User: An arginine stands out among the loops at this site on peptide methionine sulfoxide reductase MsrB.

The target is: MADPKHKSEREWSEELTPQQYHVLREKGTERPFSGEYDEFFEQGEYVCAGCGQKLFASDAKYSSGCGWPAFTRPSMGDAVAEHRDTTHGMIRTEVTCAKCDGHLGHVFPDGPVDQGGLRYCINSAALEFSGDTTDNKGE

The starting nanobody, numbered sequentially, is: QVQLVESGGGLVQSGDSLRLSCTASGRIFSGYDIGWYRQAPGKRRELVADIKSSGGTKYADSVKGRFTISRDNTKDTVYLQMNSLKPEDTAVYYCNALFSAGMFDYWGKGTQVTVSS

Folding the sequences together gives this model.
Amino acid sequence: MADPKHKSEREWSEELTPQQYHVLREKGTERPFSGEYDEFFEQGEYVCAGCGQKLFASDAKYSSGCGWPAFTRPSMGDAVAEHRDTTHGMIRTEVTCAKCDGHLGHVFPDGPVDQGGLRYCINSAALEFSGDTTDNKGE
Amino acid sequence: QVQLVESGGGLVQSGDSLRLSCTASGRIFSGYDIGWYRQAPGKRRELVADIKSSGGTKYADSVKGRFTISRDNTKDTVYLQMNSLKPEDTAVYYCNALFSAGMFDYWGKGTQVTVSS
Repeated sequence: MADPKHKSEREWSEELTPQQYHVLREKGTERPFSGEYDEFFEQGEYVCAGCGQKLFASDAKYSSGCGWPAFTRPSMGDAVAEHRDTTHGMIRTEVTCAKCDGHLGHVFPDGPVDQGGLRYCINSAALEFSGDTTDNKGE
Repeated sequence: QVQLVESGGGLVQSGDSLRLSCTASGRIFSGYDIGWYRQAPGKRRELVADIKSSGGTKYADSVKGRFTISRDNTKDTVYLQMNSLKPEDTAVYYCNALFSAGMFDYWGKGTQVTVSS
């Protein structure tokens, strides 16, 4: 398996759909209410569409009404990296995949208080859903 | 901080044209992608037309060839020209301004479009 941090942008553009590339590699944002997973609540896991790393699980997904998939927490604390952004007079925290550095979205401090107060607001195009299936490798 | 005001909605007959306008307070449009959405009763809000801050446009399949989005950054206004209207185009139309570098957006309050058969 190739190291995703050594993959060229040309290789990414050939492997990803245009929308996935726009979000993961160009830090784009999909339109609100347009993503495959916005109103999607099947049980399973969400992996990075670029590299396959586990990022979020369905048990952390909730309906925030913001127009993007929302999660209260990542599946593992080190699955994502957070980068503070103070441009435009606001403090925003970008969320990236820790394995491939792909842009995922942002995290906000306005989530459910009883679940930690955080809202991970994530582009559907950065994610791929994997329903509940038997994992033959035990991963 | 930013307000979007839609205008130009109304009641028309099938086959007619309407032009919607979305005007912003402040100087926001140079860094924002502007989209027109519509929502019919009992339906999900759907993206109809999109114009990027760079000028690129995109349309839902159901309106291609009939609707045209355009922007005038000197007036902070985006237009939706709607030709050959059909009863299924009946909805509240909303303007959305999405900051192109992040998940930060504004919505207008909407304007009703009703197309009678």

How are edits to the nanobody judged?

Expert: Each design is compared with the baseline, the best so far. All structures and binding outcomes here come from computation rather than experiment.

User: Up, down, or flat: binding after D33W and F104E?

Expert: Down, by prediction. In the baseline, D33 makes a backbone hydrogen bond to target R31, and F104 rests on target M90. The variant has no reliable pose, so neither edit can be singled out.

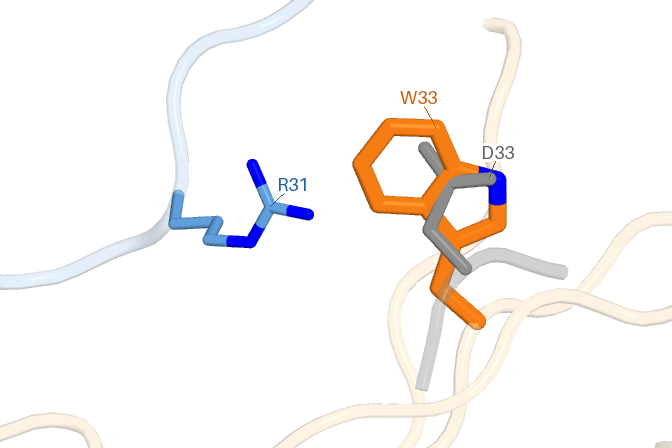
D33W beside target R31, with the old side chain gray, the new one orange and the target blue. Throughout, dashed lines are the polar contacts of just the one model drawn; the discussion ignores those that don't recur across predictions.

User: State how I34E, K52L and S100Y alter the interaction.

Expert: The predicted interaction is greatly diminished. The original residues only graze target R31, H22 and K27, respectively, and the variant cannot be placed confidently, so contacts don't explain the loss.

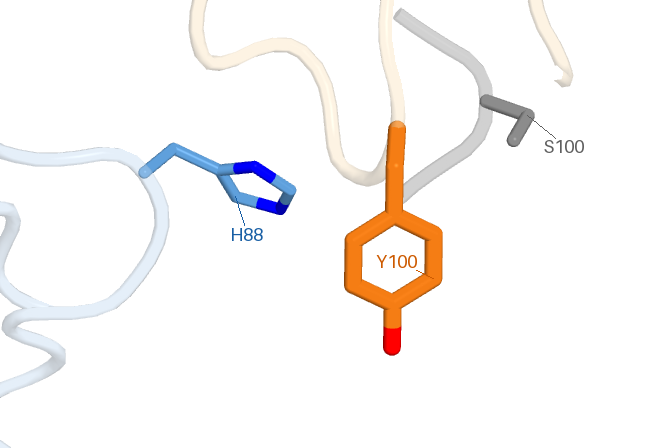
S100Y near target H88, overlaid on the baseline pose.

User: Do A101G and D105Y disrupt association with the target?

Expert: No, predicted association is promoted, and both edits enter the baseline. Position 101 stays peripheral. Where D105 merely brushes the surface, Y105 lies against target P32, F33, C66 and W68 and hydrogen-bonds to the C66 backbone. A ring plausibly suits this largely nonpolar patch better than a charge.

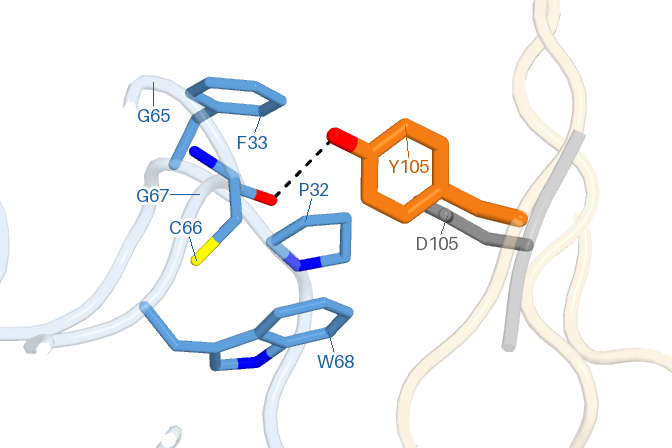
D105Y among target P32, F33, C66 and W68.

User: I need a binder at least as good as the baseline. Does L98F, S100D, G102T and M103Q clear that bar?

Expert: Yes, it is predicted to surpass it by far, and all four edits carry forward. F98 keeps leucine's contacts and adds target E30. D100 gains hydrogen bonds to target H22 and the T29 backbone, while T102 meets target H88 and M90. Q103 covers less surface than methionine but hydrogen-bonds to target R92, as G102's backbone does before the edit. Better polar pairing may help, though no edit is isolated.

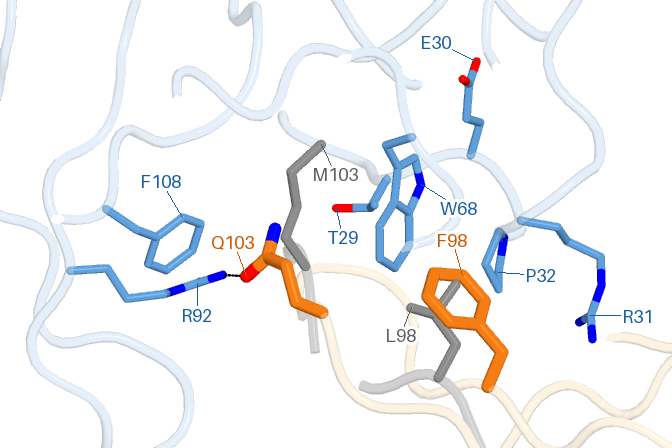
M103Q and L98F with target E30, R31, W68, R92 and F108.

User: Suppose G35R, D100Y and T102L are introduced. What happens to binding?

Expert: It is expected to weaken sharply. No dependable pose emerges. D100's hydrogen bonds may be lost, and an arginine at 35 could crowd or repel target R31.

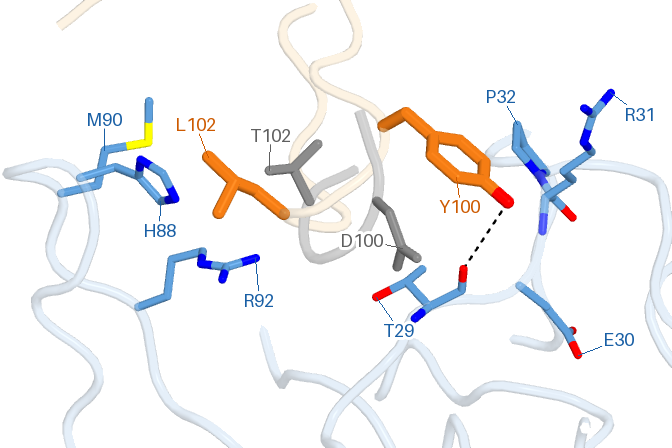
T102L and D100Y with target T29, H88 and M90.

User: What's the binding outcome of I34Q, D100Q, T102E and Q103K?

Expert: A large predicted reduction, with the pose unresolved. The edits replace the partners of target H22, H88 and R92, and lysine may sit poorly beside R92's positive charge.

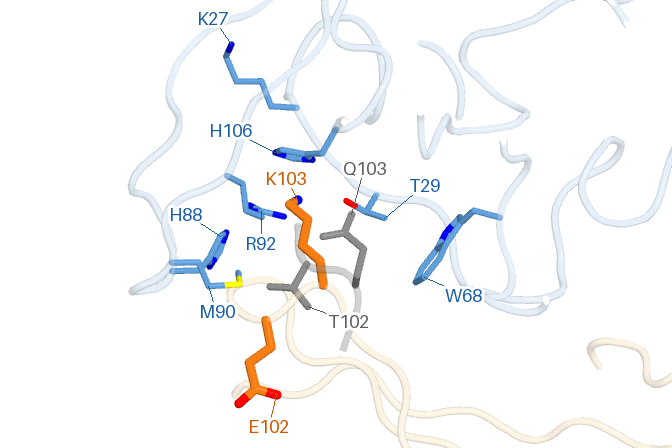
Q103K and T102E overlaid on the baseline pose, near target W68, H88 and R92.

User: Up, down, or flat after N96D, G101Y and Q103W?

Expert: Predicted binding goes down. D96 trades hydrogen bonds to target R31 for a salt bridge. Y101 reaches target H22, K27, G28 and H88 but loses the backbone bond to T29. W103 spreads further and bonds to target H106 instead of R92. The added contact apparently fails to repay what is lost.

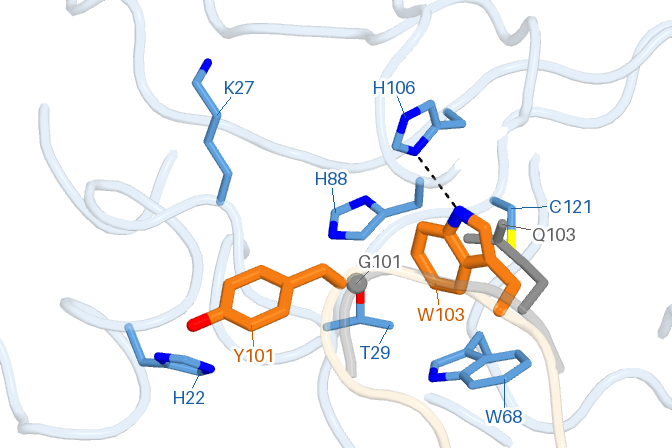
Q103W and G101Y with target H22, W68, H88 and H106.

User: How do D33T, I34V and F99R alter the interaction?

Expert: It is much diminished in the prediction, which finds no trustworthy pose. Baseline D33 bonds to target R31 and F99 leans on target H88, but the cause remains open.

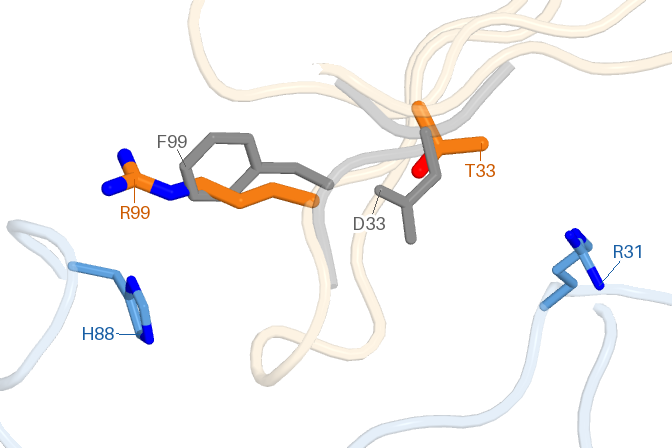
F99R and D33T with target R31 and H88.

User: Do I28F and K58I disrupt association?

Expert: No, modelled association is essentially unaffected, and the baseline stays. Neither position touches the target consistently, before or after.

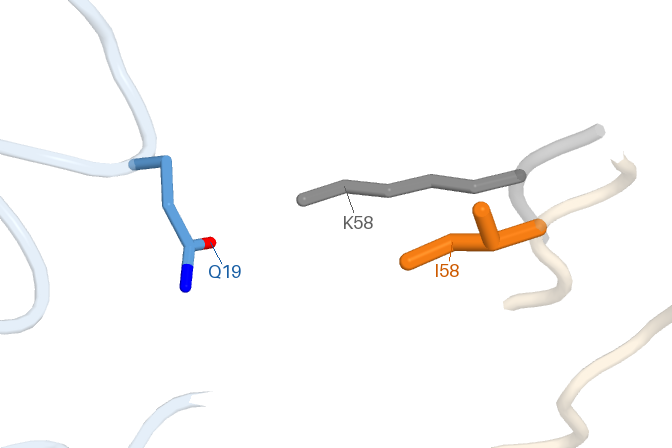
K58I with target Q19.

User: Does a design with D33I, T102Y and Y105L at least match the baseline?

Expert: No, it is predicted to fall far short. Y102 gains hydrogen bonds to target T29 and H88 but leaves M90. I33 lacks the backbone bond to target R31, and L105 keeps target P32 and W68 while losing F33 and C66. Binder Y37 also loses its hydrogen bonds, suggesting a looser hold around target R31 and P32.

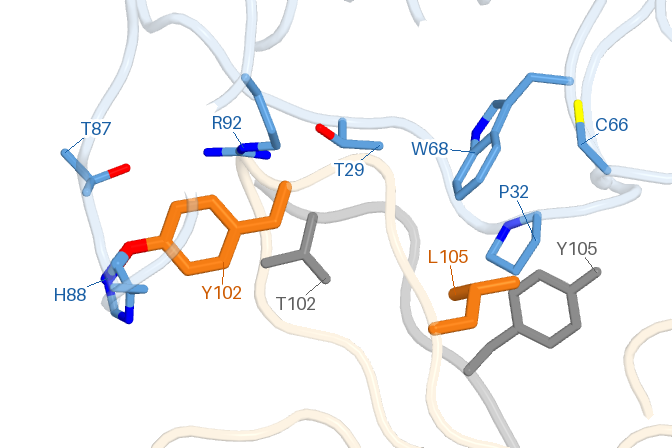
T102Y and Y105L with target P32, C66, W68 and H88.

User: Suppose I34V, F99Y and Q103S go in. What happens?

Expert: Computed binding weakens greatly. Positions 34 and 99 keep their contacts, whereas S103 retains target W68 but loses F108 and the bond to R92. Serine is probably too short to reach them.

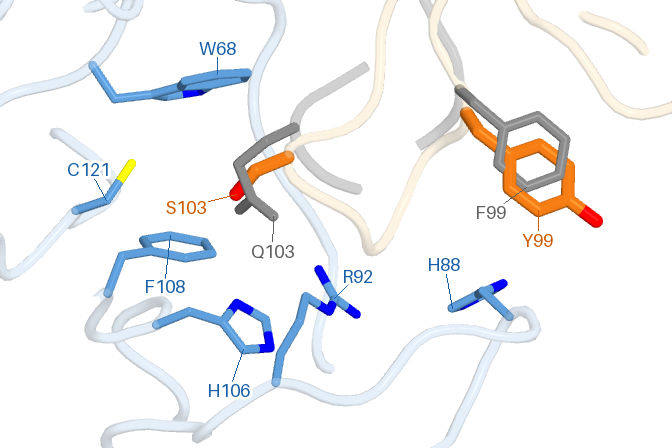
Q103S and F99Y with target W68, H88, R92 and F108.

User: What's the outcome of D50G, K58I and F99L?

Expert: A predicted improvement, making this the baseline. G50 gives up the salt bridge to target R31, I58 only skims that arginine, and L99 leaves target H88. R31 also loses its bonds to binder Y37 and N96 while gaining one to the backbone of binder I34. The arginine may settle better with more room, but the contacts alone don't explain the gain.

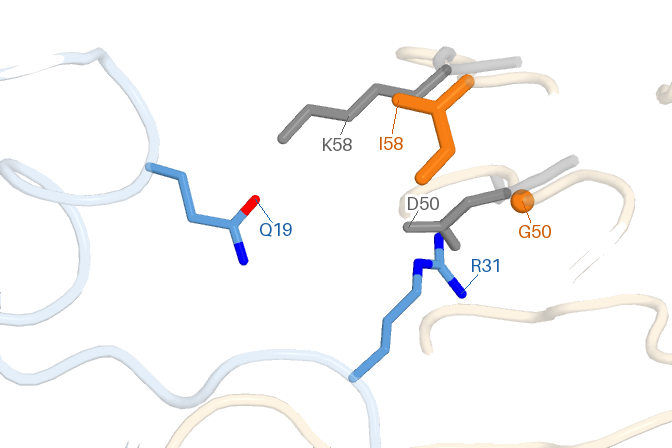
D50G and K58I with target Q19 and R31.

User: Up, down, or flat after D33T, G35Y and F98W?

Expert: Far down, in a prediction with no settled pose. Baseline F98 fits against target T29 through P32 and W68, and G35 lies near target R31, so larger rings may overcrowd the area.

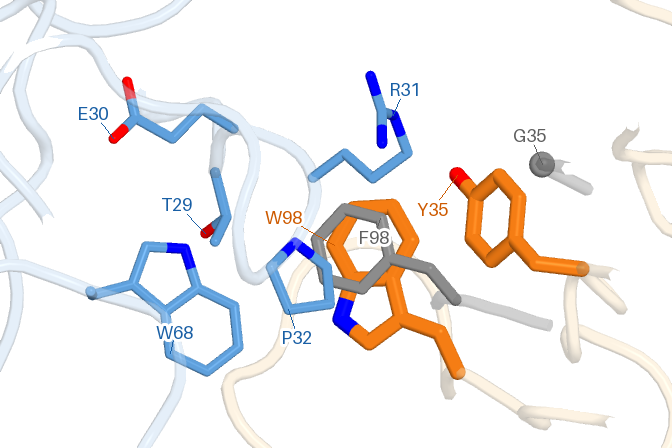
F98W and G35Y with target T29, R31, P32 and W68.

User: State how D33E, K52W, F98Y and G101T alter the interaction.

Expert: The modelled interaction is strongly diminished. Positions 33 and 52 stay marginal. Y98 bonds to the target backbone at T29 and R31 but leaves E30 and W68, while T101 swaps a bond to target T29 for one to H88. Binder Q103 loses target R92 and F108, so the new bonds may pull the binder's CDR3 loop out of place.

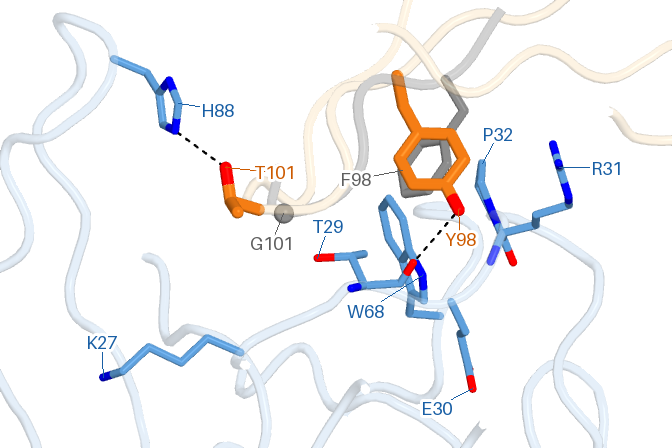
F98Y and G101T with target T29, R31, W68 and H88.

User: Do I34M, G50D, F98L and Y105D disrupt association?

Expert: Yes, predicted association is disrupted. D50 restores the salt bridge to target R31, but position 34 loses its backbone bond there. L98 keeps only target T29 and W68, and D105 only W68. The salt bridge seems unable to offset the lost aromatic packing.

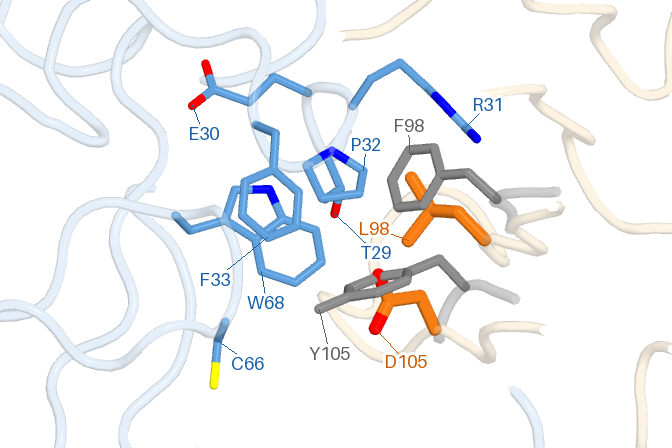
F98L and Y105D with target R31, P32, F33 and W68.

User: Is a design with I34V, G35D, I51L and D100K at least as good as the baseline?

Expert: No, predicted binding falls far short, and the pose is uncertain. Positions 34, 35 and 51 border target R31. Lysine at 100 cannot accept a side-chain hydrogen bond as aspartate can, which may cost the link to target H22.

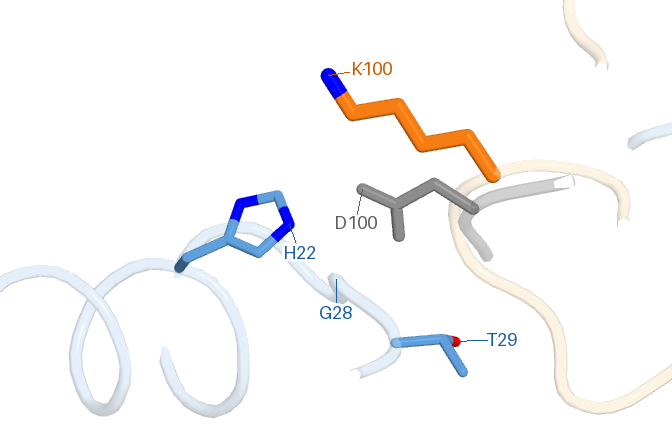
D100K with target H22, G28 and T29.

User: Suppose I34L, F98L, Q103M and Y105N are introduced. What happens?

Expert: Binding is expected to weaken greatly. L34 keeps the backbone bond to target R31, but L98 loses target E30 through P32, and N105 scarcely reaches tyrosine's patch. M103 still packs against target W68, without glutamine's bonds to R92 and H106. Both packing and polar losses probably contribute.

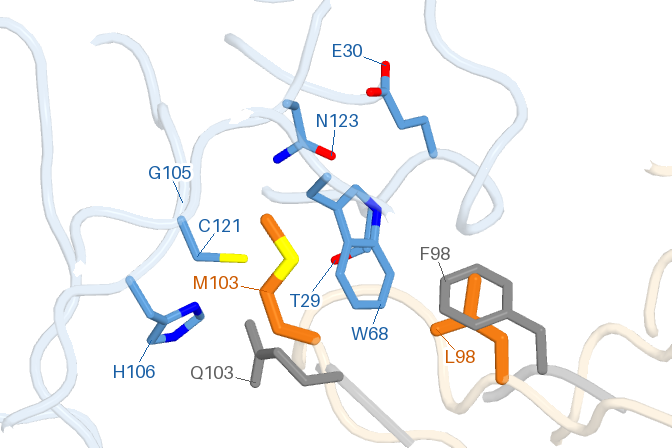
Q103M and F98L with target T29, W68, H106 and C121.

User: Which design is best overall?

Expert: The one carrying D50G, K58I, L98F, F99L, S100D, A101G, G102T, M103Q and D105Y. It is predicted to bind far better than the start, with a confidently modelled interface.

Its sequence is: QVQLVESGGGLVQSGDSLRLSCTASGRIFSGYDIGWYRQAPGKRRELVAGIKSSGGTIYADSVKGRFTISRDNTKDTVYLQMNSLKPEDTAVYYCNAFLDGTQFYYWGKGTQVTVSS

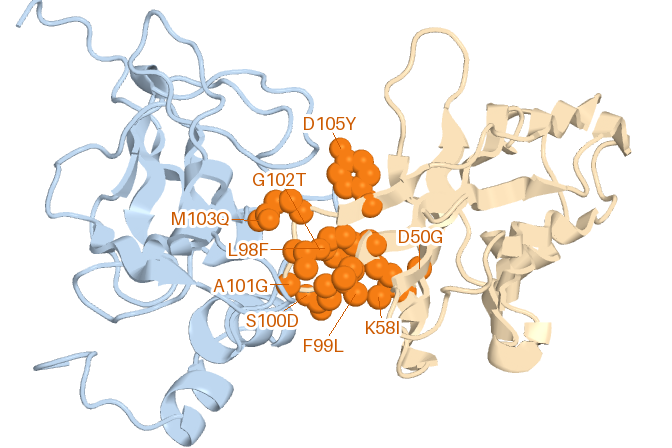
The final complex, with the target pale blue, the binder pale orange and side chains that differ from the start as orange spheres.

User: What does this target want from a binder?

Expert: The predictions favor aromatic packing around target P32 and W68, from phenylalanine at binder position 98 and tyrosine at 105. Between them they favor modest side chains: aspartate at 100 for target H22 and T29, glycine at 101 for backbone bonds, threonine at 102 against target H88 and M90, and glutamine at 103 to reach target R92 and H106. Binder framework residues Y37, L47 and W107 cover target R31 through S34, and R31 needs no salt bridge.

Because the edits come in groups, each preference is an inference. The predictions disfavor designs with bulk or charge at 35, lysine at 100 or 103, or replacements for F98 and Y105, even when new contacts appear.